Editing a minibinder against a GIY-YIG nuclease family protein

The target is a GIY-YIG nuclease family protein from Eubacteriales, possibly a single domain of it.

Target sequence: MDRQNRRELIAAYKGRKVRGGVFGIRNTVSGKILLLSTADLQGCENRFRFSQMTGSCTYSKVQQDWAKYGGQAFCFELYEALEKKEEQTDRQFREDIDTLYELWLEKLQGQALY

Starting binder: MEEELNRLEEELFHVKKDASNEEIRRIIRKLKAFRDRYPYAKSVPDLNLYIGHLERVLAERAAQ

Predicted starting complex, target first:
Amino acid sequence: MDRQNRRELIAAYKGRKVRGGVFGIRNTVSGKILLLSTADLQGCENRFRFSQMTGSCTYSKVQQDWAKYGGQAFCFELYEALEKKEEQTDRQFREDIDTLYELWLEKLQGQALY
Amino acid sequence: MEEELNRLEEELFHVKKDASNEEIRRIIRKLKAFRDRYPYAKSVPDLNLYIGHLERVLAERAAQ
Repeated sequence: MDRQNRRELIAAYKGRKVRGGVFGIRNTVSGKILLLSTADLQGCENRFRFSQMTGSCTYSKVQQDWAKYGGQAFCFELYEALEKKEEQTDRQFREDIDTLYELWLEKLQGQALY
Repeated sequence: MEEELNRLEEELFHVKKDASNEEIRRIIRKLKAFRDRYPYAKSVPDLNLYIGHLERVLAERAAQ
């Protein structure tokens, strides 16, 4: 295997650069927000868009409103992203994400939340 | 590879409900080609979900 092929195989195994963070699923009719965190923002956004395509909601807390208003009434909102540092373990990265989630929960205290 | 995957995902997520069967088949072929070219990519499980959904749409249309 030449050097170029090995680099392409390594990139394929790693996939896209992954960022974690805090996001919301907003009901655009009510303004109500489901606040979430993840170690993989792109994956969560893709799964949300796929749920809109299929009409099948992945989040139980919004299912009643999803059925009532349809998936197209909801939108994905990125609030804050974190890149995992090279020296961080997955556990340490998740701890940073959890801390960020709590800060955003405080920041949104005046909002209607799911 | 990353740019190619991003373009495929944007094409997929912009497919309208009234998209032609030909358009849907073209997207399926692109997703399968990417999976064949990069069979170990972390995105492959999601690609399989997308392919399965689109094939189900075509099958449902053929049954109606």

All structures and binding outcomes here come from computed predictions, not measurements.

Round 1 puts alanine in place of the binder's Glu2, arginine in place of Glu9 and tyrosine in place of Glu10, all on helix 1. Glu2 rests against target Arg16, Glu9 forms a salt bridge with that arginine and a hydrogen bond to target Asn46, and Glu10 pairs with target Arg49. The variant scores below the starting design, which remains the running best. It has no reliable pose. Losing acids beside two arginines is a plausible cause, though the edits cannot be separated.

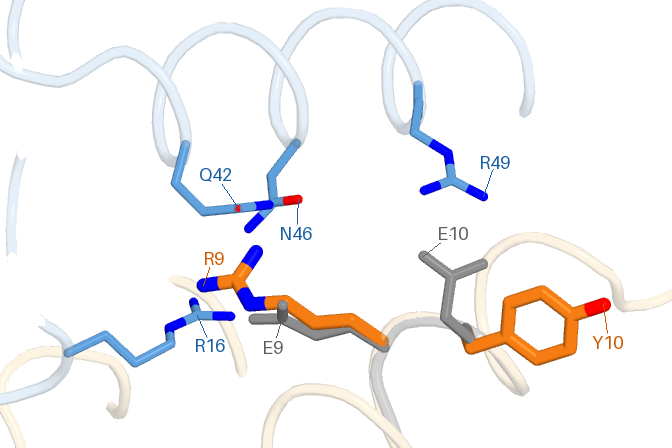
Arginine in place of Glu9 and tyrosine in place of Glu10 are overlaid on the earlier pose, with old side chains gray, new ones orange, and target Arg16, Gln42, Asn46 and Arg49 blue. The close-ups each come from a single predicted structure, whose polar contacts are dashed; the text counts only contacts that most of the models share.

Round 2 tries tyrosine in place of Glu9, isoleucine in place of Phe13 and lysine in place of Tyr50. Phe13, one helical turn beyond Glu9, lies against target Asn46, Arg49 and Phe50, while Tyr50 reaches target Phe50 from helix 3. The result is a predicted loss. The model cannot place this binder with confidence, perhaps because a salt bridge and aromatic packing are removed together.

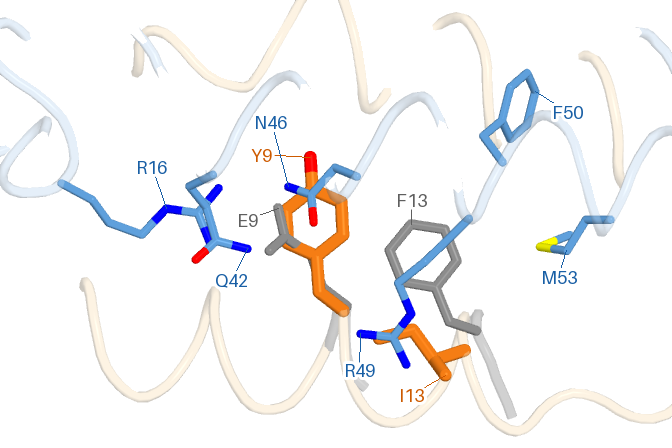
Isoleucine in place of Phe13 and tyrosine in place of Glu9 are overlaid on the earlier pose near target Arg16, Asn46 and Phe50.

Round 3 uses phenylalanine in place of Tyr50, keeping the ring that meets target Phe50. It underperforms in silico. No dependable pose emerges, so although the hydroxyl seems useful, the contacts do not say why.

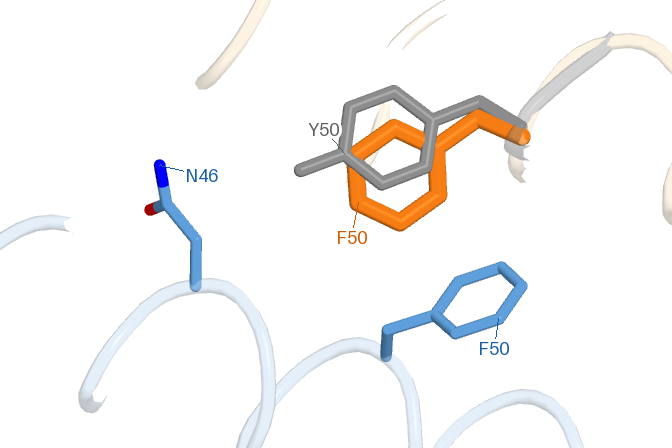
Phenylalanine in place of Tyr50 is overlaid on the earlier pose beside target Asn46 and Phe50.

Round 4 puts phenylalanine in place of Leu12, a helix 1 residue touching target Met53. This is a large predicted gain and becomes the running best. Phe12 contacts both Met53 and Phe50 of the target, although binder His53 loses its contact with target Thr54. The larger, flat side chain probably covers this hydrophobic patch more fully than leucine does.

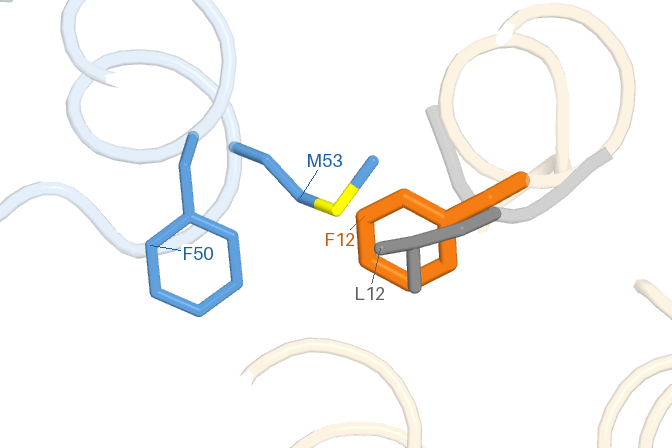
Phenylalanine in place of Leu12 is shown with target Phe50 and Met53.

Round 5 repeats phenylalanine in place of Tyr50, which touches target Phe50, now with Phe12 present. By the model, this variant is less likely to bind than the running best. The new ring still meets target Phe50, leaving the preference for tyrosine unexplained.

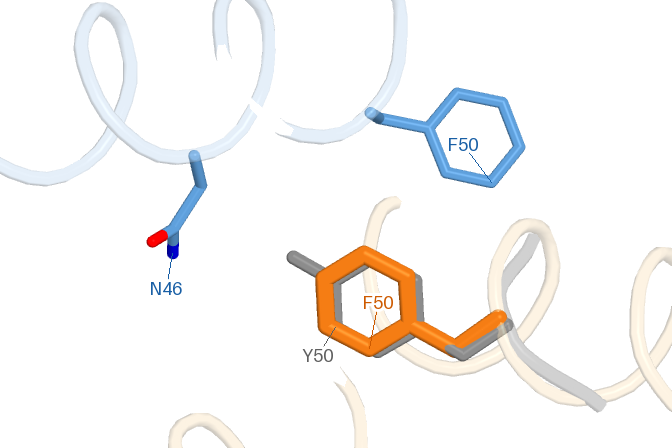
Phenylalanine in place of Tyr50 is shown with target Asn46 and Phe50.

Round 6 combines phenylalanine in place of Glu9, arginine in place of Phe13 and lysine in place of His14. Glu9 engages target Arg16 and Asn46, Phe13 sits on target Asn46, Arg49 and Phe50, and His14 only grazes that Arg49. The variant scores far below the running best and has no trustworthy pose. Added positive charge may be unwelcome among the target's arginines.

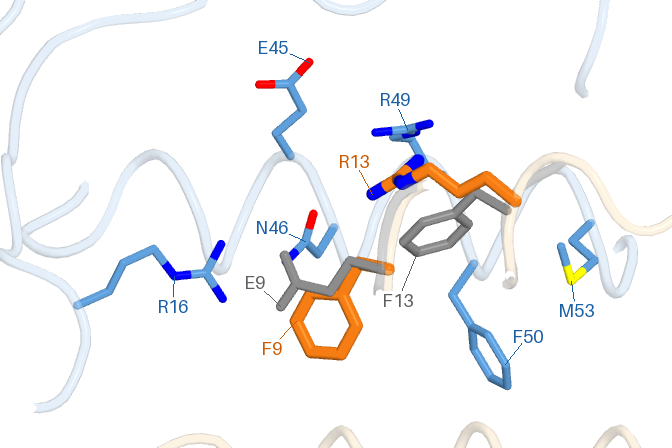
Arginine in place of Phe13 and phenylalanine in place of Glu9 are overlaid on the earlier pose near target Arg16, Arg49 and Phe50.

Round 7 isolates arginine in place of Phe13, the ring beside target Arg49 and Phe50. This edit alone brings a large predicted loss, again without a reliable pose. It likely sacrifices aromatic packing while setting one positive charge next to another.

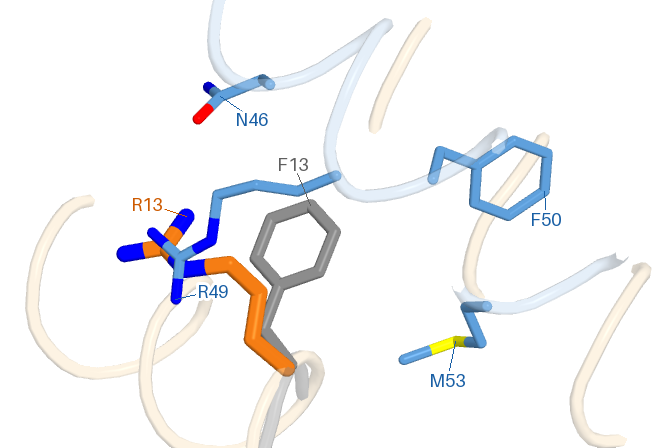
Arginine in place of Phe13 is overlaid on the earlier pose by target Asn46, Arg49, Phe50 and Met53.

Round 8 has serine in place of Glu2, valine in place of Leu5 and asparagine in place of Phe13. Glu2 and Leu5 both lean on target Arg16, while Phe13 meets the target helix carrying Phe50. The variant underperforms badly in silico, and its placement is uncertain. All three side chains shrink, so lost packing is a reasonable guess, but no single edit can be blamed.

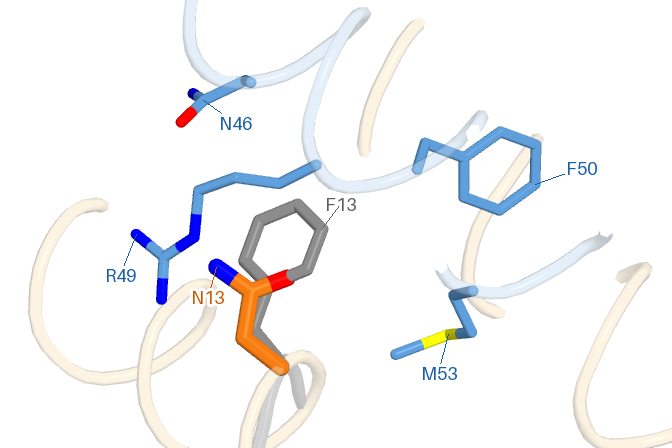
Asparagine in place of Phe13 is overlaid on the earlier pose by target Asn46, Arg49, Phe50 and Met53.

Round 9 puts tryptophan in place of Phe13, at its contact with target Asn46, Arg49 and Phe50. The model rates this binder much less likely to bind and finds no convincing pose. Aromatic character is apparently not enough, and the double ring may be too bulky here.

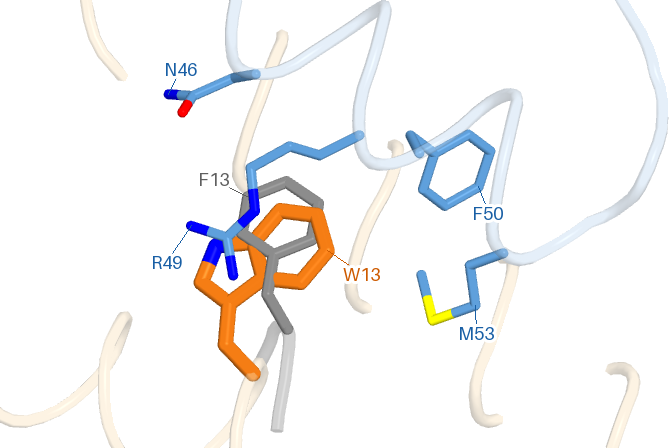
Tryptophan in place of Phe13 is shown with target Asn46, Arg49, Phe50 and Met53.

Round 10 brings tyrosine in place of Leu5, methionine in place of Glu9 and leucine in place of Val15. Leu5 touches target Arg16, Glu9 bonds with target Arg16 and Asn46, and Val15 sits in a loop with no consistent target contact. The variant scores far above the running best and replaces it, so all three edits carry forward with Phe12.

The binder shifts on the target. Tyr5 lies against target Gln42, Met9 only brushes target Asn46, and Leu15 has no steady partner. Binder Asn6 moves its hydrogen bond from target Arg16 to Gln42, binder Asp46 gains contact with target Arg47, and binder Lys42 comes near the similarly charged target Arg16. The benefit may come from this new seating as a whole, and no one edit can take the credit.

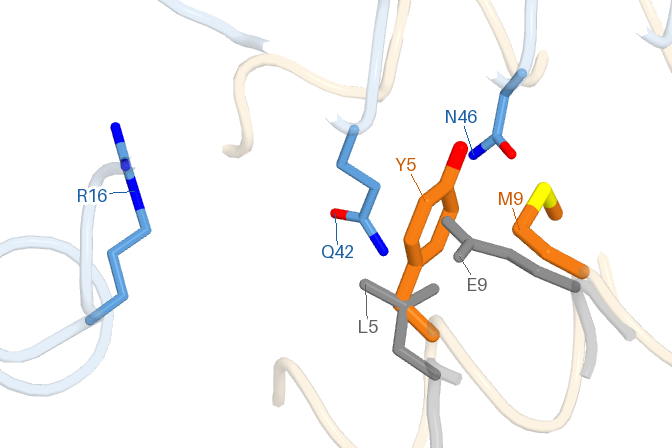
Methionine in place of Glu9 and tyrosine in place of Leu5 are shown with target Arg16, Gln42 and Asn46.

Round 11 tries tyrosine in place of His14, which makes only glancing contact with target Arg49. The outcome is a predicted loss. Tyrosine reaches that arginine no better, and binder Met1 picks up a contact with target Arg16. Neither observation explains the drop.

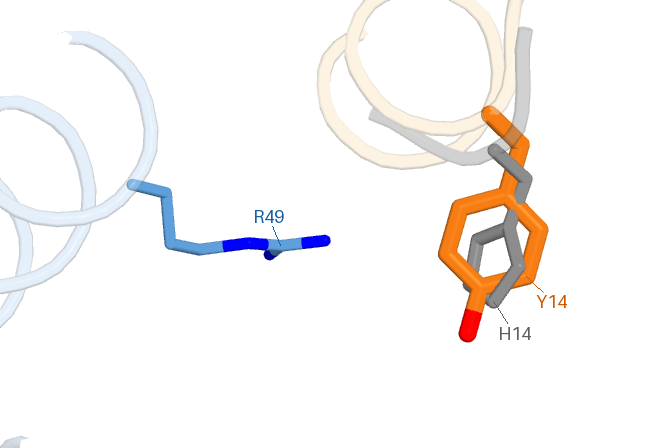
Tyrosine in place of His14 is shown with target Arg49.

Round 12 returns to tryptophan in place of Phe13, which in the shifted pose touches target Met53 as well as Asn46, Arg49 and Phe50. It scores far below the running best. The complex cannot be modelled confidently, suggesting that the new seating also lacks room for a bigger ring.

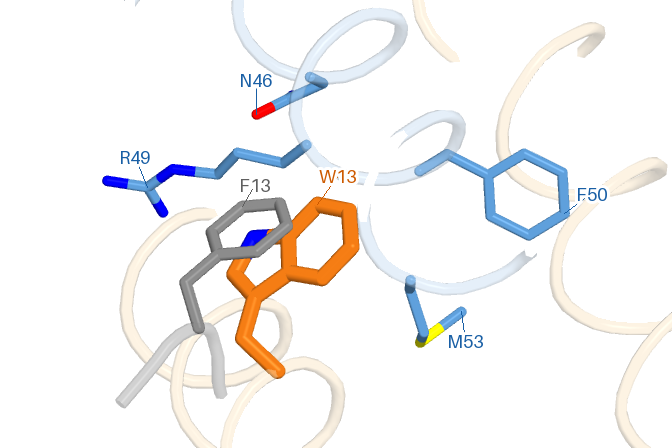
Tryptophan in place of Phe13 appears beside target Asn46, Arg49, Phe50 and Met53.

Round 13 puts serine in place of Phe13, facing the same target residues. A large predicted loss follows, with no settled pose. A small polar side chain probably leaves bare the surface that the ring covers.

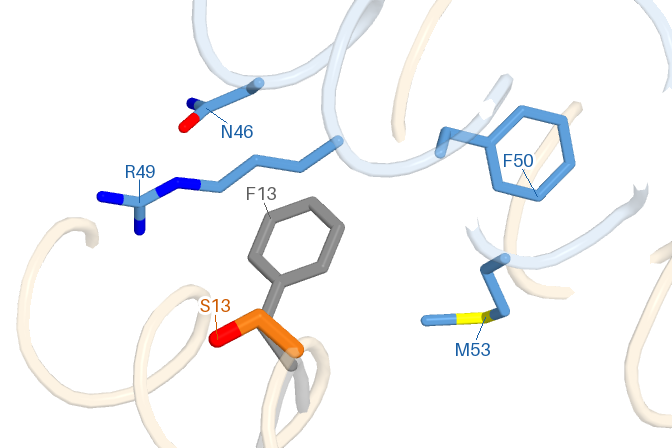
Serine in place of Phe13 is shown with target Asn46, Arg49, Phe50 and Met53.

Round 14 tests histidine in place of Phe13 on that same patch. In silico, it underperforms by a wide margin. Histidine still contacts target Asn46, Arg49 and Phe50, but not Met53. Its smaller, more polar ring is presumably a poorer match for this surface.

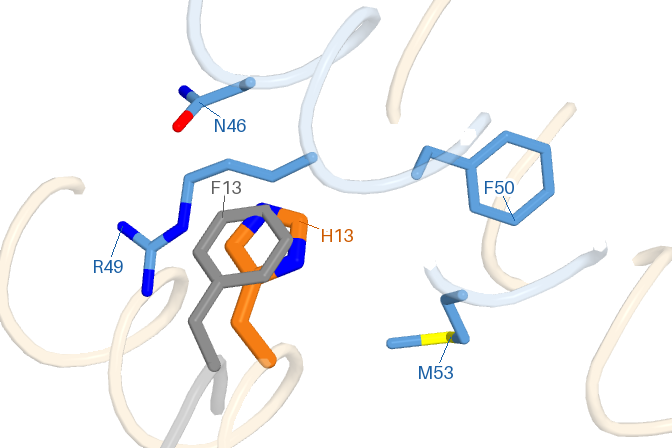
Histidine in place of Phe13 is shown with target Asn46, Arg49, Phe50 and Met53.

Round 15 combines tryptophan in place of Glu2, glycine in place of Asp46 and tyrosine in place of Leu49. Glu2 touches target Arg16 and hydrogen bonds to the backbone of target Lys17. On helix 3, Asp46 forms a salt bridge with target Arg47, and Leu49 meets target Phe50. The variant is far less likely to bind, by the model.

Trp2 hydrogen bonds to the backbone of target Ala12 and Tyr13 and rests against target Tyr13 and Arg16. Tyr49 keeps the contact with target Phe50, and binder Lys42 is no longer close to target Arg16. Gly46, however, has no steady contact. The lost salt bridge and glycine's tendency to weaken helices may outweigh the new interactions, though the other edits could also contribute.

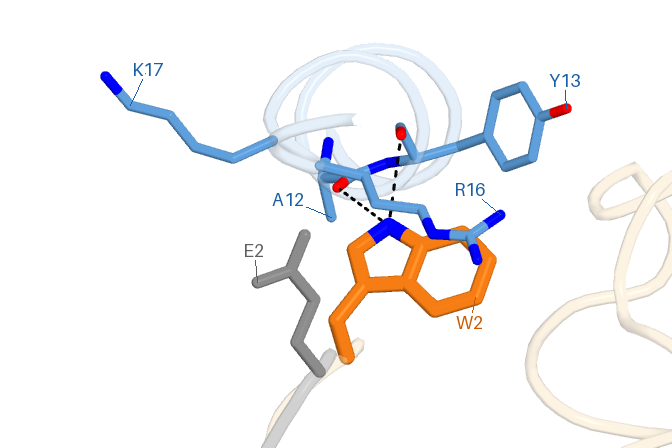
Tryptophan in place of Glu2 is shown with target Ala12, Tyr13, Arg16 and Lys17.

Round 16 puts tyrosine in place of Asp46, the salt bridge partner of target Arg47. The predicted loss is large. Tyr46 hardly reaches that arginine. Binder Tyr40 gains contact with target Ile10, but Glu2 lets go of target Arg16 and Lys17, and His53 of target Thr54. The charge pair probably helps hold the whole pose, which also fits the glycine variant.

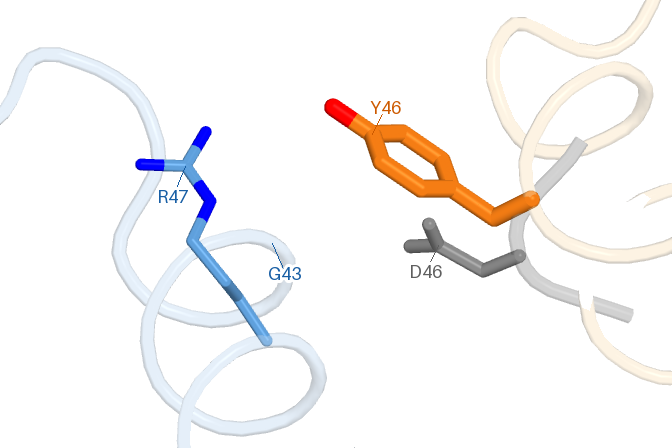
Tyrosine in place of Asp46 is shown with target Gly43 and Arg47.

The best design overall comes from round 10 and carries Tyr5, Met9, Phe12 and Leu15. It scores far above the start, and its interface is predicted with confidence.

Final binder: MEEEYNRLMEEFFHLKKDASNEEIRRIIRKLKAFRDRYPYAKSVPDLNLYIGHLERVLAERAAQ

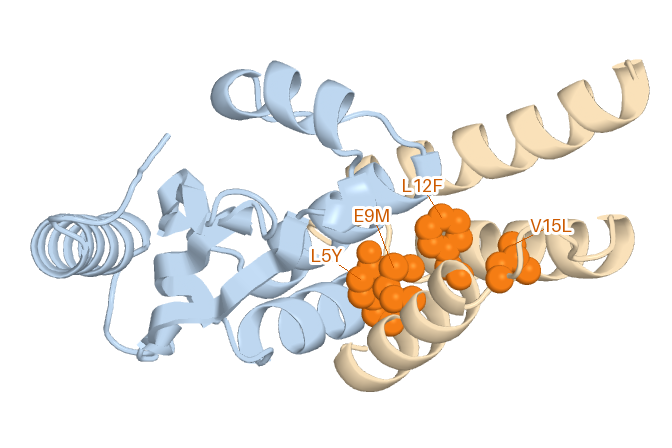
The whole final complex is shown with the target pale blue, the binder pale orange and the side chains that differ from the start as orange spheres.

Against this target, the predictions favor a hydrophobic cluster around its Phe50 and Met53, supplied by binder Phe12 and Phe13 with Leu49, Tyr50 and His53 alongside. Position 12 does much better with phenylalanine than leucine. Position 13 favors phenylalanine specifically, since larger, smaller, polar and charged replacements made alone all bring large predicted losses. Tyrosine is preferred to phenylalanine at position 50, and histidine to tyrosine at 14, for reasons the contacts do not reveal.

Around that cluster, the favored design sets acids against the target's arginines: binder Asp46 with Arg47, Glu10 with Arg49 and Glu2 by Arg16, though only Asp46 is tested alone. Tyr5, Met9 and Leu15 are favored as a set, in a pose where Tyr5 and Asn6 engage target Gln42 and the original Glu9 salt bridge is dispensable. The predictions argue most strongly against replacing Phe13 or giving up the acid at position 46.